# Reading an antibody interface on a sunflower helical protein

The surface this antibody Fv covers is mostly helical, with hydrophobic patches beside a run of acidic side chains. It belongs to a tetratricopeptide-like helical domain protein from Helianthus annuus.

Target: MVAPIRHVRRCLSYLMINKAEEALRDAMQAQIINPEWSLAFYLQTAALLSLGILDKDAHEMLEDAIFLDSQRKIHWYA

Starting design: VH: EVQLQQSGAELVKPGASVKLSCTASGFTFTTRYMHWVKQRPEQGLEWIGRIQPVVGLAKYDPKFQGKATITADTSSNSAYLQLSSLTSEDTAVYYCSRDEISAALAYWGQGTLVTVSA VL: DIQMTQSPSSLSASLGGKVTITCKASQDVKKYLAWYQHKPGKGPRLLIHYTSRLQPGIPSRFSGSGSGRDYSFSISNLEPEDIATYYCLQDDRGPTFGGGTKLEIK

Structure prediction before any mutation:
């Protein structure tokens, strides 16, 4: 259960040093471990935007993250 | 190795519905989108829509709004295409496809023939 | 809604020759343009993505180029197995296929 947070931390570190492909792999791994975790979708979005040629995929990923928050996370906490 | 195995050919009557399946193996099903594509004999390929299997959010080409319903089941690694109110215009081969990051529709199933006949 | 105009709709060429197929988008598709080979009884096969990037295992005699709204695809040194229908796909805003090009070897 510690593994998803480790991937998040490393993803953020990779983004800070402009290693977008490595960041994307960690964000995807976080989603694989916790499939409905909207943070993993937001981190994939950030990595995709940093790659520059994948901005259409980033926009689609962002829509998915927002949908997850509106339907699952927000409802669950309310 | 990535594989997409589609369900068998369908012969159906006008007005009925049909549900096609596409089962994935050799990759993590949950991380990318599953797409459906239609091909009529004298016409080229038409994108129907796609779904993110975990999120369950489907998007459609406007031509297929109300005709097609795309769903997924992560426990069986399967995506589904349901076609309603069938007419002769729905007679076609239907393909499922999985995209890849940086690549378009990269992996394809073998196709499923749907024949709508009285 | 982006329309793709693919030309020609069919063509014949000789073995060892070269053919070129074009696609024109109704709007700038920002190089999100792919090329597929389709043979009867099989699913389409992705050859080229993002205008010019060959998929693993695709021979270098296949090539693509273009930008904006105008894209080209070429096959050099034609072989018998290249008999197929070829499609472009824009993937910028909801995928849209071109009308296809049927290639025959004379």
């Amino acid at each position: 259960m510690v593994a998803p947070i480790r991937h998040v931390r490393r993803c953020l570190s990779y983004l800070m040093i402009n290693k977008a492909e490595e960041a994307l792999r960690d964000a995807m791994q976080a989603q694989i471990i916790n499939p409905e975790w909207s943070l993993a979708f937001y981190l994939q979005t950030a990595a995709l935007l940093s790659l520059g040629i994948l901005d259409k995929d980033a926009h689609e990923m962002l829509e998915d993250a927002i949908f997850l928050d509106s339907q699952r996370k927000i409802h669950w906490y309310a | 190795e990535v594989q997409l195995q589609q369900s068998g050919a369908e012969l159906v009557k006008p007005g009925a519905s049909v549900k096609l399946s596409c089962t994935a193996s050799g990759f993590t099903f949950t991380t990318r989108y599953m797409h459906w594509v239609k091909q009529r004999p004298e016409q080229g390929l038409e994108w129907i829509g796609r779904i993110q299997p975990v999120v369950g959010l489907a998007k459609y080409d406007p031509k297929f709004q109300g005709k097609a319903t795309i769903t997924a089941d992560t426990s069986s690694n399967s995506a589904y295409l349901q076609l309603s109110s069938l007419t002769s215009e729905d007679t076609a081969v239907y393909y499922c496809s999985r995209d890849e990051i940086s690549a378009a529709l990269a992996y394809w199933g073998q196709g499923t023939l749907v024949t709508v006949s009285a | 809604d982006i329309q793709m105009t693919q030309s020609p709709s069919s063509l014949s060429a000789s073995l060892g020759g070269k053919v070129t197929i074009t696609c024109k988008a109704s709007q700038d598709v920002k190089k999100y343009l792919a090329w597929y080979q389709h043979k009867p009884g099989k699913g389409p096969r992705l050859l080229i993505h993002y205008t010019s990037r060959l998929q693993p295992g695709i021979p270098s005699r296949f090539s693509g180029s273009g930008s904006g709204r105008d894209y080209s695809f070429s096959i050099s040194n034609l072989e018998p197995e290249d008999i197929a229908t070829y499609y472009c796909l824009q993937d910028d805003r909801g995928p849209t296929f071109g009308g296809g090009t049927k290639l025959e070897i004379k």

All structures and binding effects here are computational predictions, not experimental measurements. Numbering is sequential along each chain, rather than by an antibody scheme. Each step mutates the current lead and is compared with it.

## The first and second heavy-chain loops

Problem: What happens with heavy-chain R32A+Y33F and light-chain Y32L?

Solution: The design ranks worse. Heavy-chain position 32 loses its salt bridge to target Asp57, and position 33 its hydrogen bond to Asp64. Light-chain position 32 gives up backbone hydrogen bonds to the target, and the pose shifts. No single mutation can be blamed.

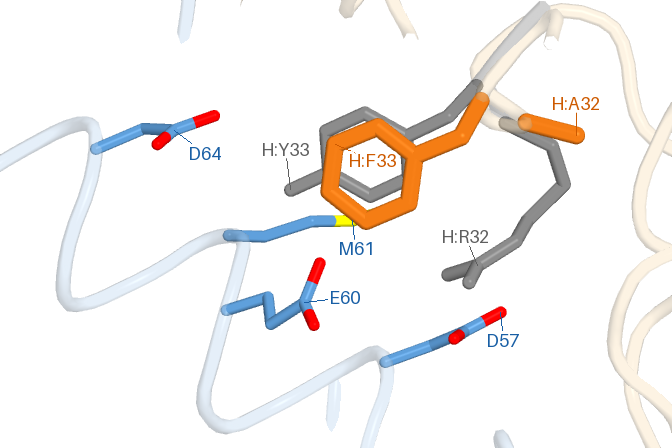
Heavy-chain R32A+Y33F near target Asp57, Glu60, Met61 and Asp64, with the old binder overlaid on the new pose, old side chains gray, new ones orange and target residues blue. Dashes in these pictures mark polar contacts in a single prediction; the discussion ignores those that don't recur across predictions.

Problem: How does heavy-chain Q52N fare in CDR-H2?

Solution: It ranks worse. Glutamine rests against target Asp64, while the shorter asparagine only grazes Gln31 and Phe41. Heavy-chain Val55 also loses Asp64, so side-chain length may help seat this loop.

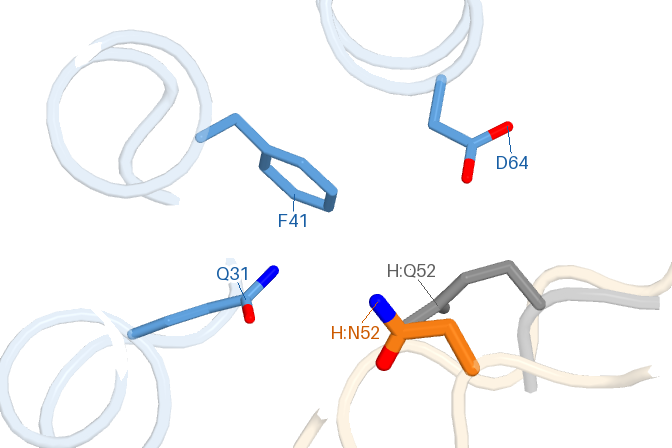
Heavy-chain Q52N with target Gln31, Phe41 and Asp64.

Problem: What about heavy-chain L57D, in the same loop?

Solution: This ranks far worse, and no reliable pose emerges. The leucine lies against target Phe67. Aspartate probably suits neither that greasy ring nor the acidic residues nearby.

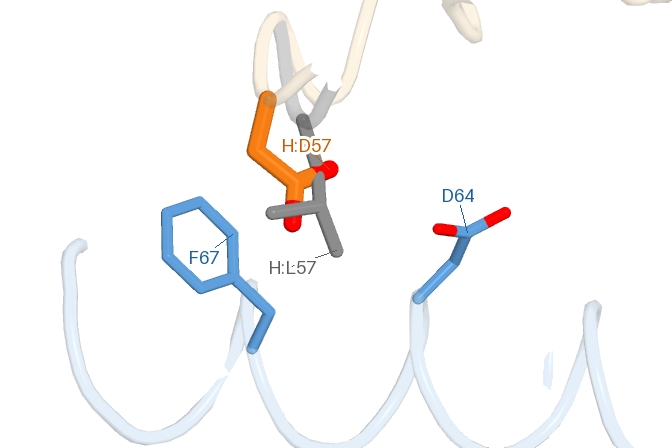
Heavy-chain L57D laid onto the earlier pose, near target Asp64 and Phe67.

Problem: What follows from heavy-chain V54T+K59E with light-chain Y50N?

Solution: The variant ranks far worse, with its placement uncertain. In the current lead, heavy-chain Val54 touches target Pro35 and Glu36, heavy-chain Lys59 pairs with Glu63, and light-chain Tyr50 covers Ile53. Charge reversal facing Glu63 is a plausible culprit, though not tested alone.

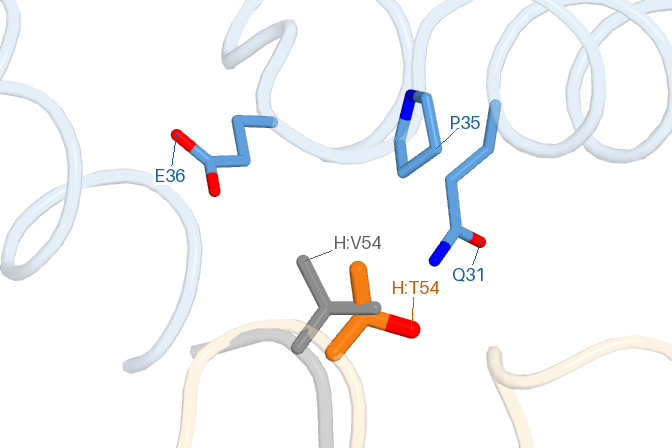
Heavy-chain V54T laid onto the earlier pose, near target Gln31, Pro35 and Glu36.

Problem: Where does heavy-chain M34I+Q52N with light-chain T51A rank?

Solution: Worse again, so the starting design remains the current lead. Heavy-chain position 34 and light-chain position 51 make no steady target contact before or after. Heavy-chain Asn52 now hydrogen-bonds to target Asp64, while heavy-chain Val54 loses Glu36. An added hydrogen bond does not guarantee a better design.

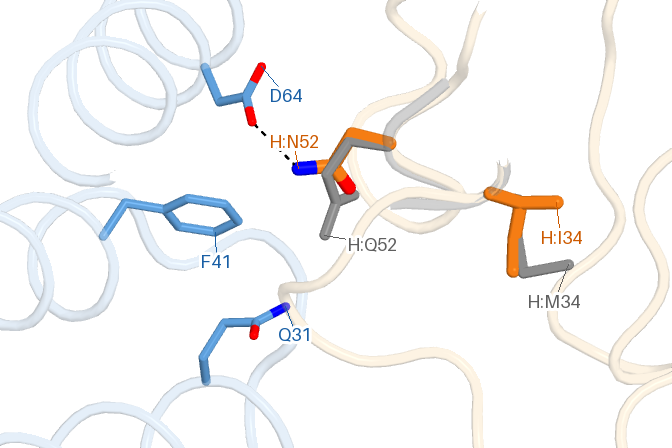
Heavy-chain M34I+Q52N with target Gln31, Phe41 and Asp64.

## Around target residues 53 to 57

Problem: What does heavy-chain S102G do in CDR-H3?

Solution: It ranks better and becomes the current lead. Serine leans on target Leu54, whereas glycine makes a backbone hydrogen bond to Asp57. Removing the side chain may let the loop settle closer.

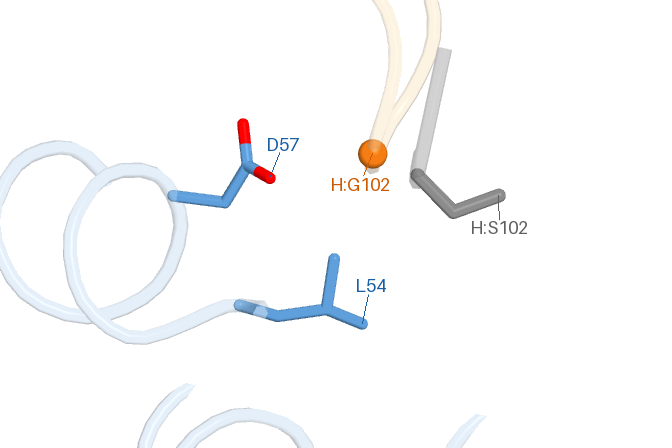
Heavy-chain S102G with target Leu54 and Asp57.

Problem: How does light-chain Y32L, in CDR-L1, fare alone?

Solution: This step ranks better and is carried forward. Tyrosine touches target Lys56 and hydrogen-bonds to its backbone, while leucine merely brushes Ile53 and Lys56. An unfavorable approach of heavy-chain Asp99 to target Glu60 disappears, but it returns in a later model, so the contacts do not clearly explain the gain.

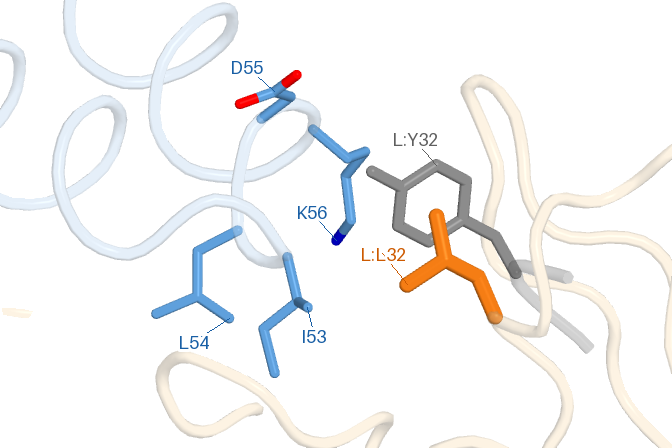
Light-chain Y32L with target Ile53, Leu54, Asp55 and Lys56.

Problem: And heavy-chain G102H?

Solution: Histidine ranks worse. Like serine, it touches target Leu54 and lacks the backbone bond to Asp57. Heavy-chain Tyr33 also loses its bond to the target's Glu60 backbone. Both comparisons suggest that this position does best without a side chain.

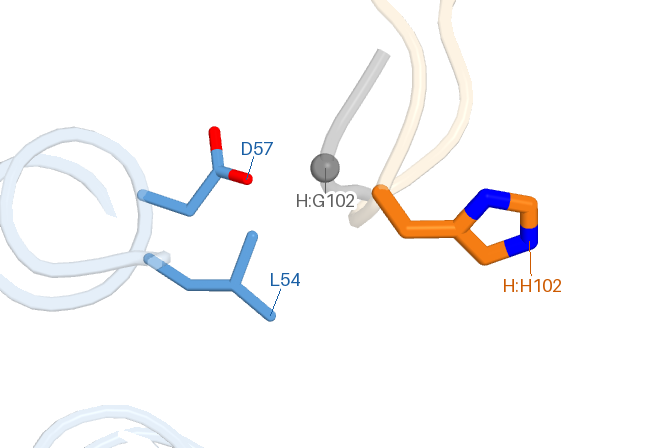
Heavy-chain G102H with target Leu54 and Asp57.

## The hydrophobic patches

Problem: What comes of heavy-chain T28D+Q52N+V55I?

Solution: The combination ranks far worse. Heavy-chain Asp28 brings a charge against target Ile32, which threonine hardly reaches. Heavy-chain Ile55 keeps target Asp64, Phe67 and Leu68 but loses Phe41, and heavy-chain Asn52 hydrogen-bonds to Asp64. Any of the three could contribute.

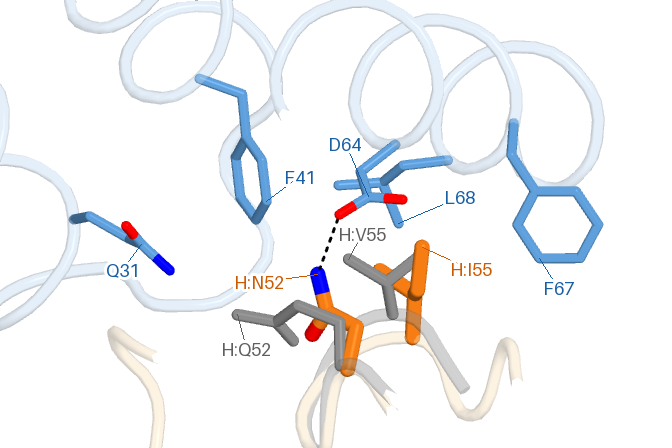
Heavy-chain Q52N+V55I with target Gln31, Phe41, Asp64, Phe67 and Leu68.

Problem: What comes of heavy-chain T28I+I101F with light-chain R53L?

Solution: The design ranks better, and all three mutations join the current lead. At heavy-chain position 101, isoleucine touches only target Met28, while phenylalanine also reaches Leu24, Leu48, Asp57 and Met61. Heavy-chain Ile28 settles against target Ile32, and light-chain position 53 loses its faint contact with Ile53. Fuller hydrophobic packing is a likely reason, but the credit cannot be divided.

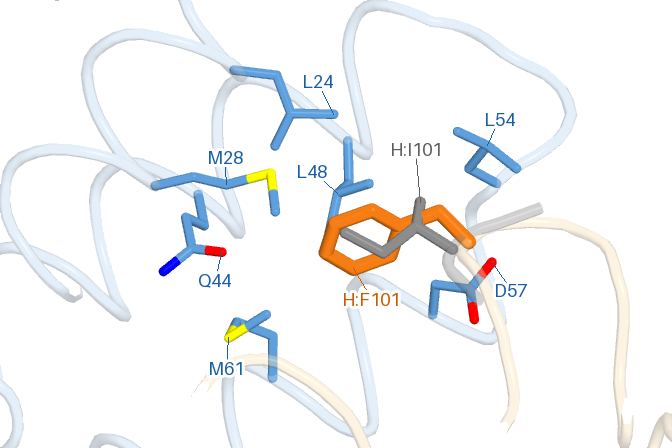
Heavy-chain I101F among target Leu24, Met28, Leu48, Asp57 and Met61.

Problem: How does heavy-chain I28D+T30S+F101Y compare?

Solution: It ranks far worse. Heavy-chain Tyr101 keeps phenylalanine's contacts and adds a hydrogen bond to target Gln44, and heavy-chain Ser30 retains the backbone bond to Gln31. Heavy-chain Asp28 again meets target Ile32, while heavy-chain Tyr33 loses its packing against Asp64. Polar groups on greasy surfaces may cost more than the new bond returns.

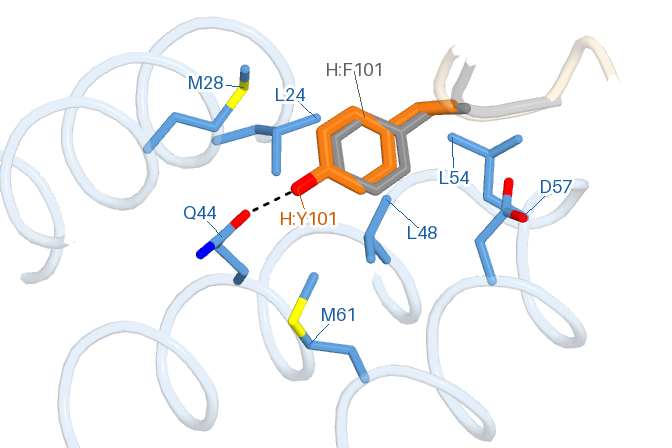
Heavy-chain F101Y among target Leu24, Met28, Gln44, Leu48 and Met61.

## The acidic helix and its neighbors

Problem: What is the effect of heavy-chain Y33F alone?

Solution: The result ranks far worse. Tyrosine hydrogen-bonds to target Asp64 and the Glu60 backbone, whereas phenylalanine only rests on Glu60. Heavy-chain Thr31 also loses target Ile32. Since only a hydroxyl is removed, that group appears to be an anchor.

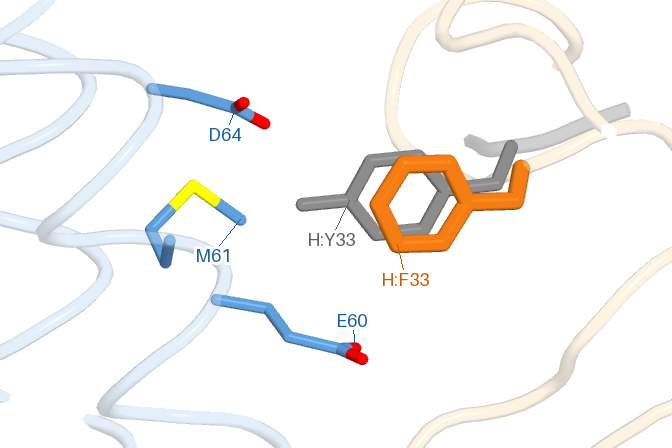
Heavy-chain Y33F with target Glu60, Met61 and Asp64.

Problem: And heavy-chain Y33T?

Solution: Threonine also ranks far worse, with no dependable pose. It has a hydroxyl, but is probably too short to deliver it to target Glu60 and Asp64.

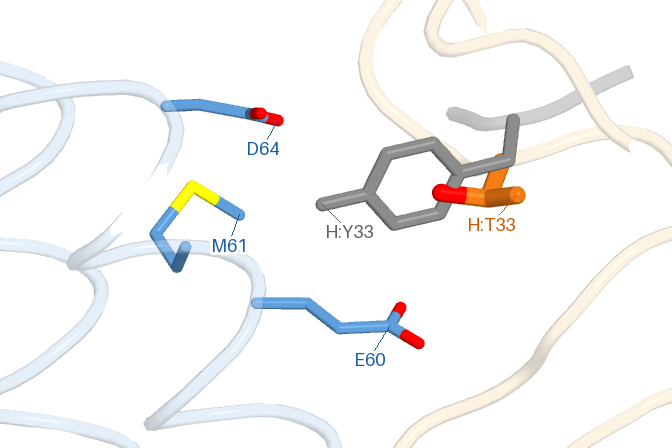
Heavy-chain Y33T with target Glu60, Met61 and Asp64.

Problem: Where does heavy-chain V55I+L57N+F101I land?

Solution: It ranks worse. Heavy-chain Ile55 keeps valine's contacts, Asn57 stays on target Phe67 and adds a hydrogen bond to Asp64, and Ile101 trades target Met61 for Leu54. Elsewhere, heavy-chain Arg50 loses its salt bridge to Glu60 and heavy-chain Gln52 leaves Asp64, which may account for the drop.

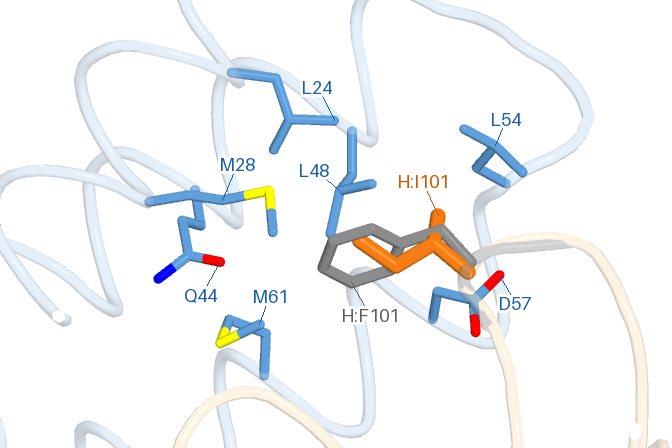
Heavy-chain F101I among target Leu24, Met28, Leu48, Leu54, Asp57 and Met61.

Problem: What about heavy-chain L57M?

Solution: It ranks about the same, and leucine stays. Methionine also lies against target Phe67, suggesting that either nonpolar side chain serves.

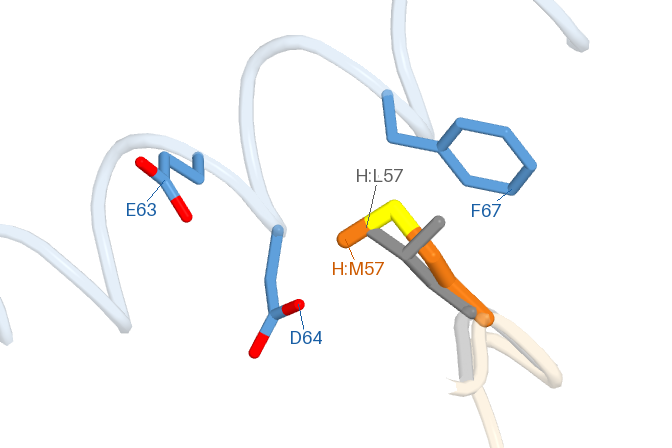
Heavy-chain L57M with target Glu63, Asp64 and Phe67.

Problem: How does heavy-chain T31D fare in CDR-H1?

Solution: Aspartate ranks far worse. Threonine nestles against target Ile32, but its replacement loses that contact and only skims Met28 and Gln31. A charge seems poorly suited to this largely nonpolar spot.

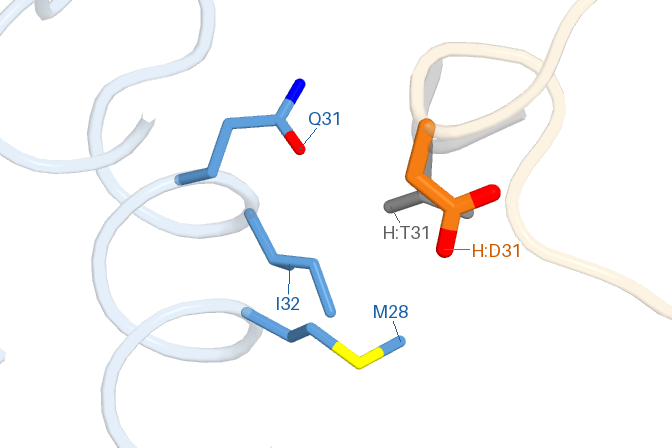
Heavy-chain T31D with target Met28, Gln31 and Ile32.

## The whole interface

The best design carries heavy-chain T28I+I101F+S102G and light-chain Y32L+R53L. It ranks far better than the start, and its interface is predicted with confidence.

Final design: VH: EVQLQQSGAELVKPGASVKLSCTASGFIFTTRYMHWVKQRPEQGLEWIGRIQPVVGLAKYDPKFQGKATITADTSSNSAYLQLSSLTSEDTAVYYCSRDEFGAALAYWGQGTLVTVSA VL: DIQMTQSPSSLSASLGGKVTITCKASQDVKKLLAWYQHKPGKGPRLLIHYTSLLQPGIPSRFSGSGSGRDYSFSISNLEPEDIATYYCLQDDRGPTFGGGTKLEIK

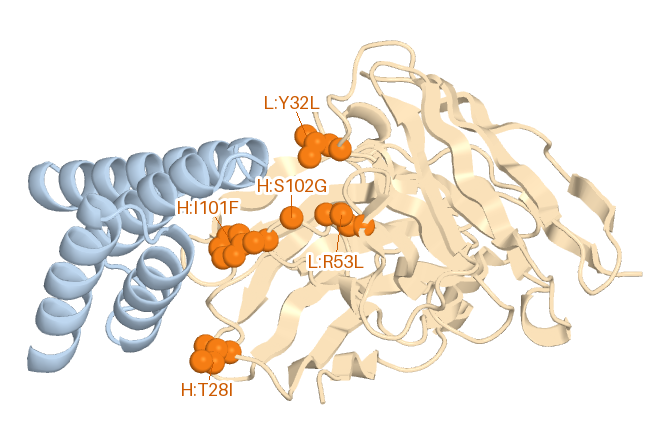
The final complex, target pale blue and binder pale orange, with side chains that differ from the start as orange spheres.

The predictions favor heavy-chain Tyr33, whose reach and hydroxyl suit target Glu60 and Asp64, along with glutamine at heavy-chain 52 and glycine at 102. They also favor nonpolar cover: leucine or methionine at heavy-chain 57 on target Phe67, and threonine's methyl at 31 against Ile32. Leucine outranks tyrosine at light-chain 32, for unclear reasons. Heavy-chain Phe101 in the patch around target Met28, Ile28 on Ile32 and Val55 among Phe41, Phe67 and Leu68 fit the nonpolar pattern, though their support comes only from combined mutations.

The modelled interface also keeps salt bridges from heavy-chain Arg32, Arg50 and Lys59 to target Asp57, Glu60 and Glu63, and from light-chain Asp91 to Lys56, none tested alone. The predictions argue against aspartate facing target Ile32 or Phe67, against serine or histidine at heavy-chain 102, and against stripping the hydroxyl or ring from heavy-chain Tyr33.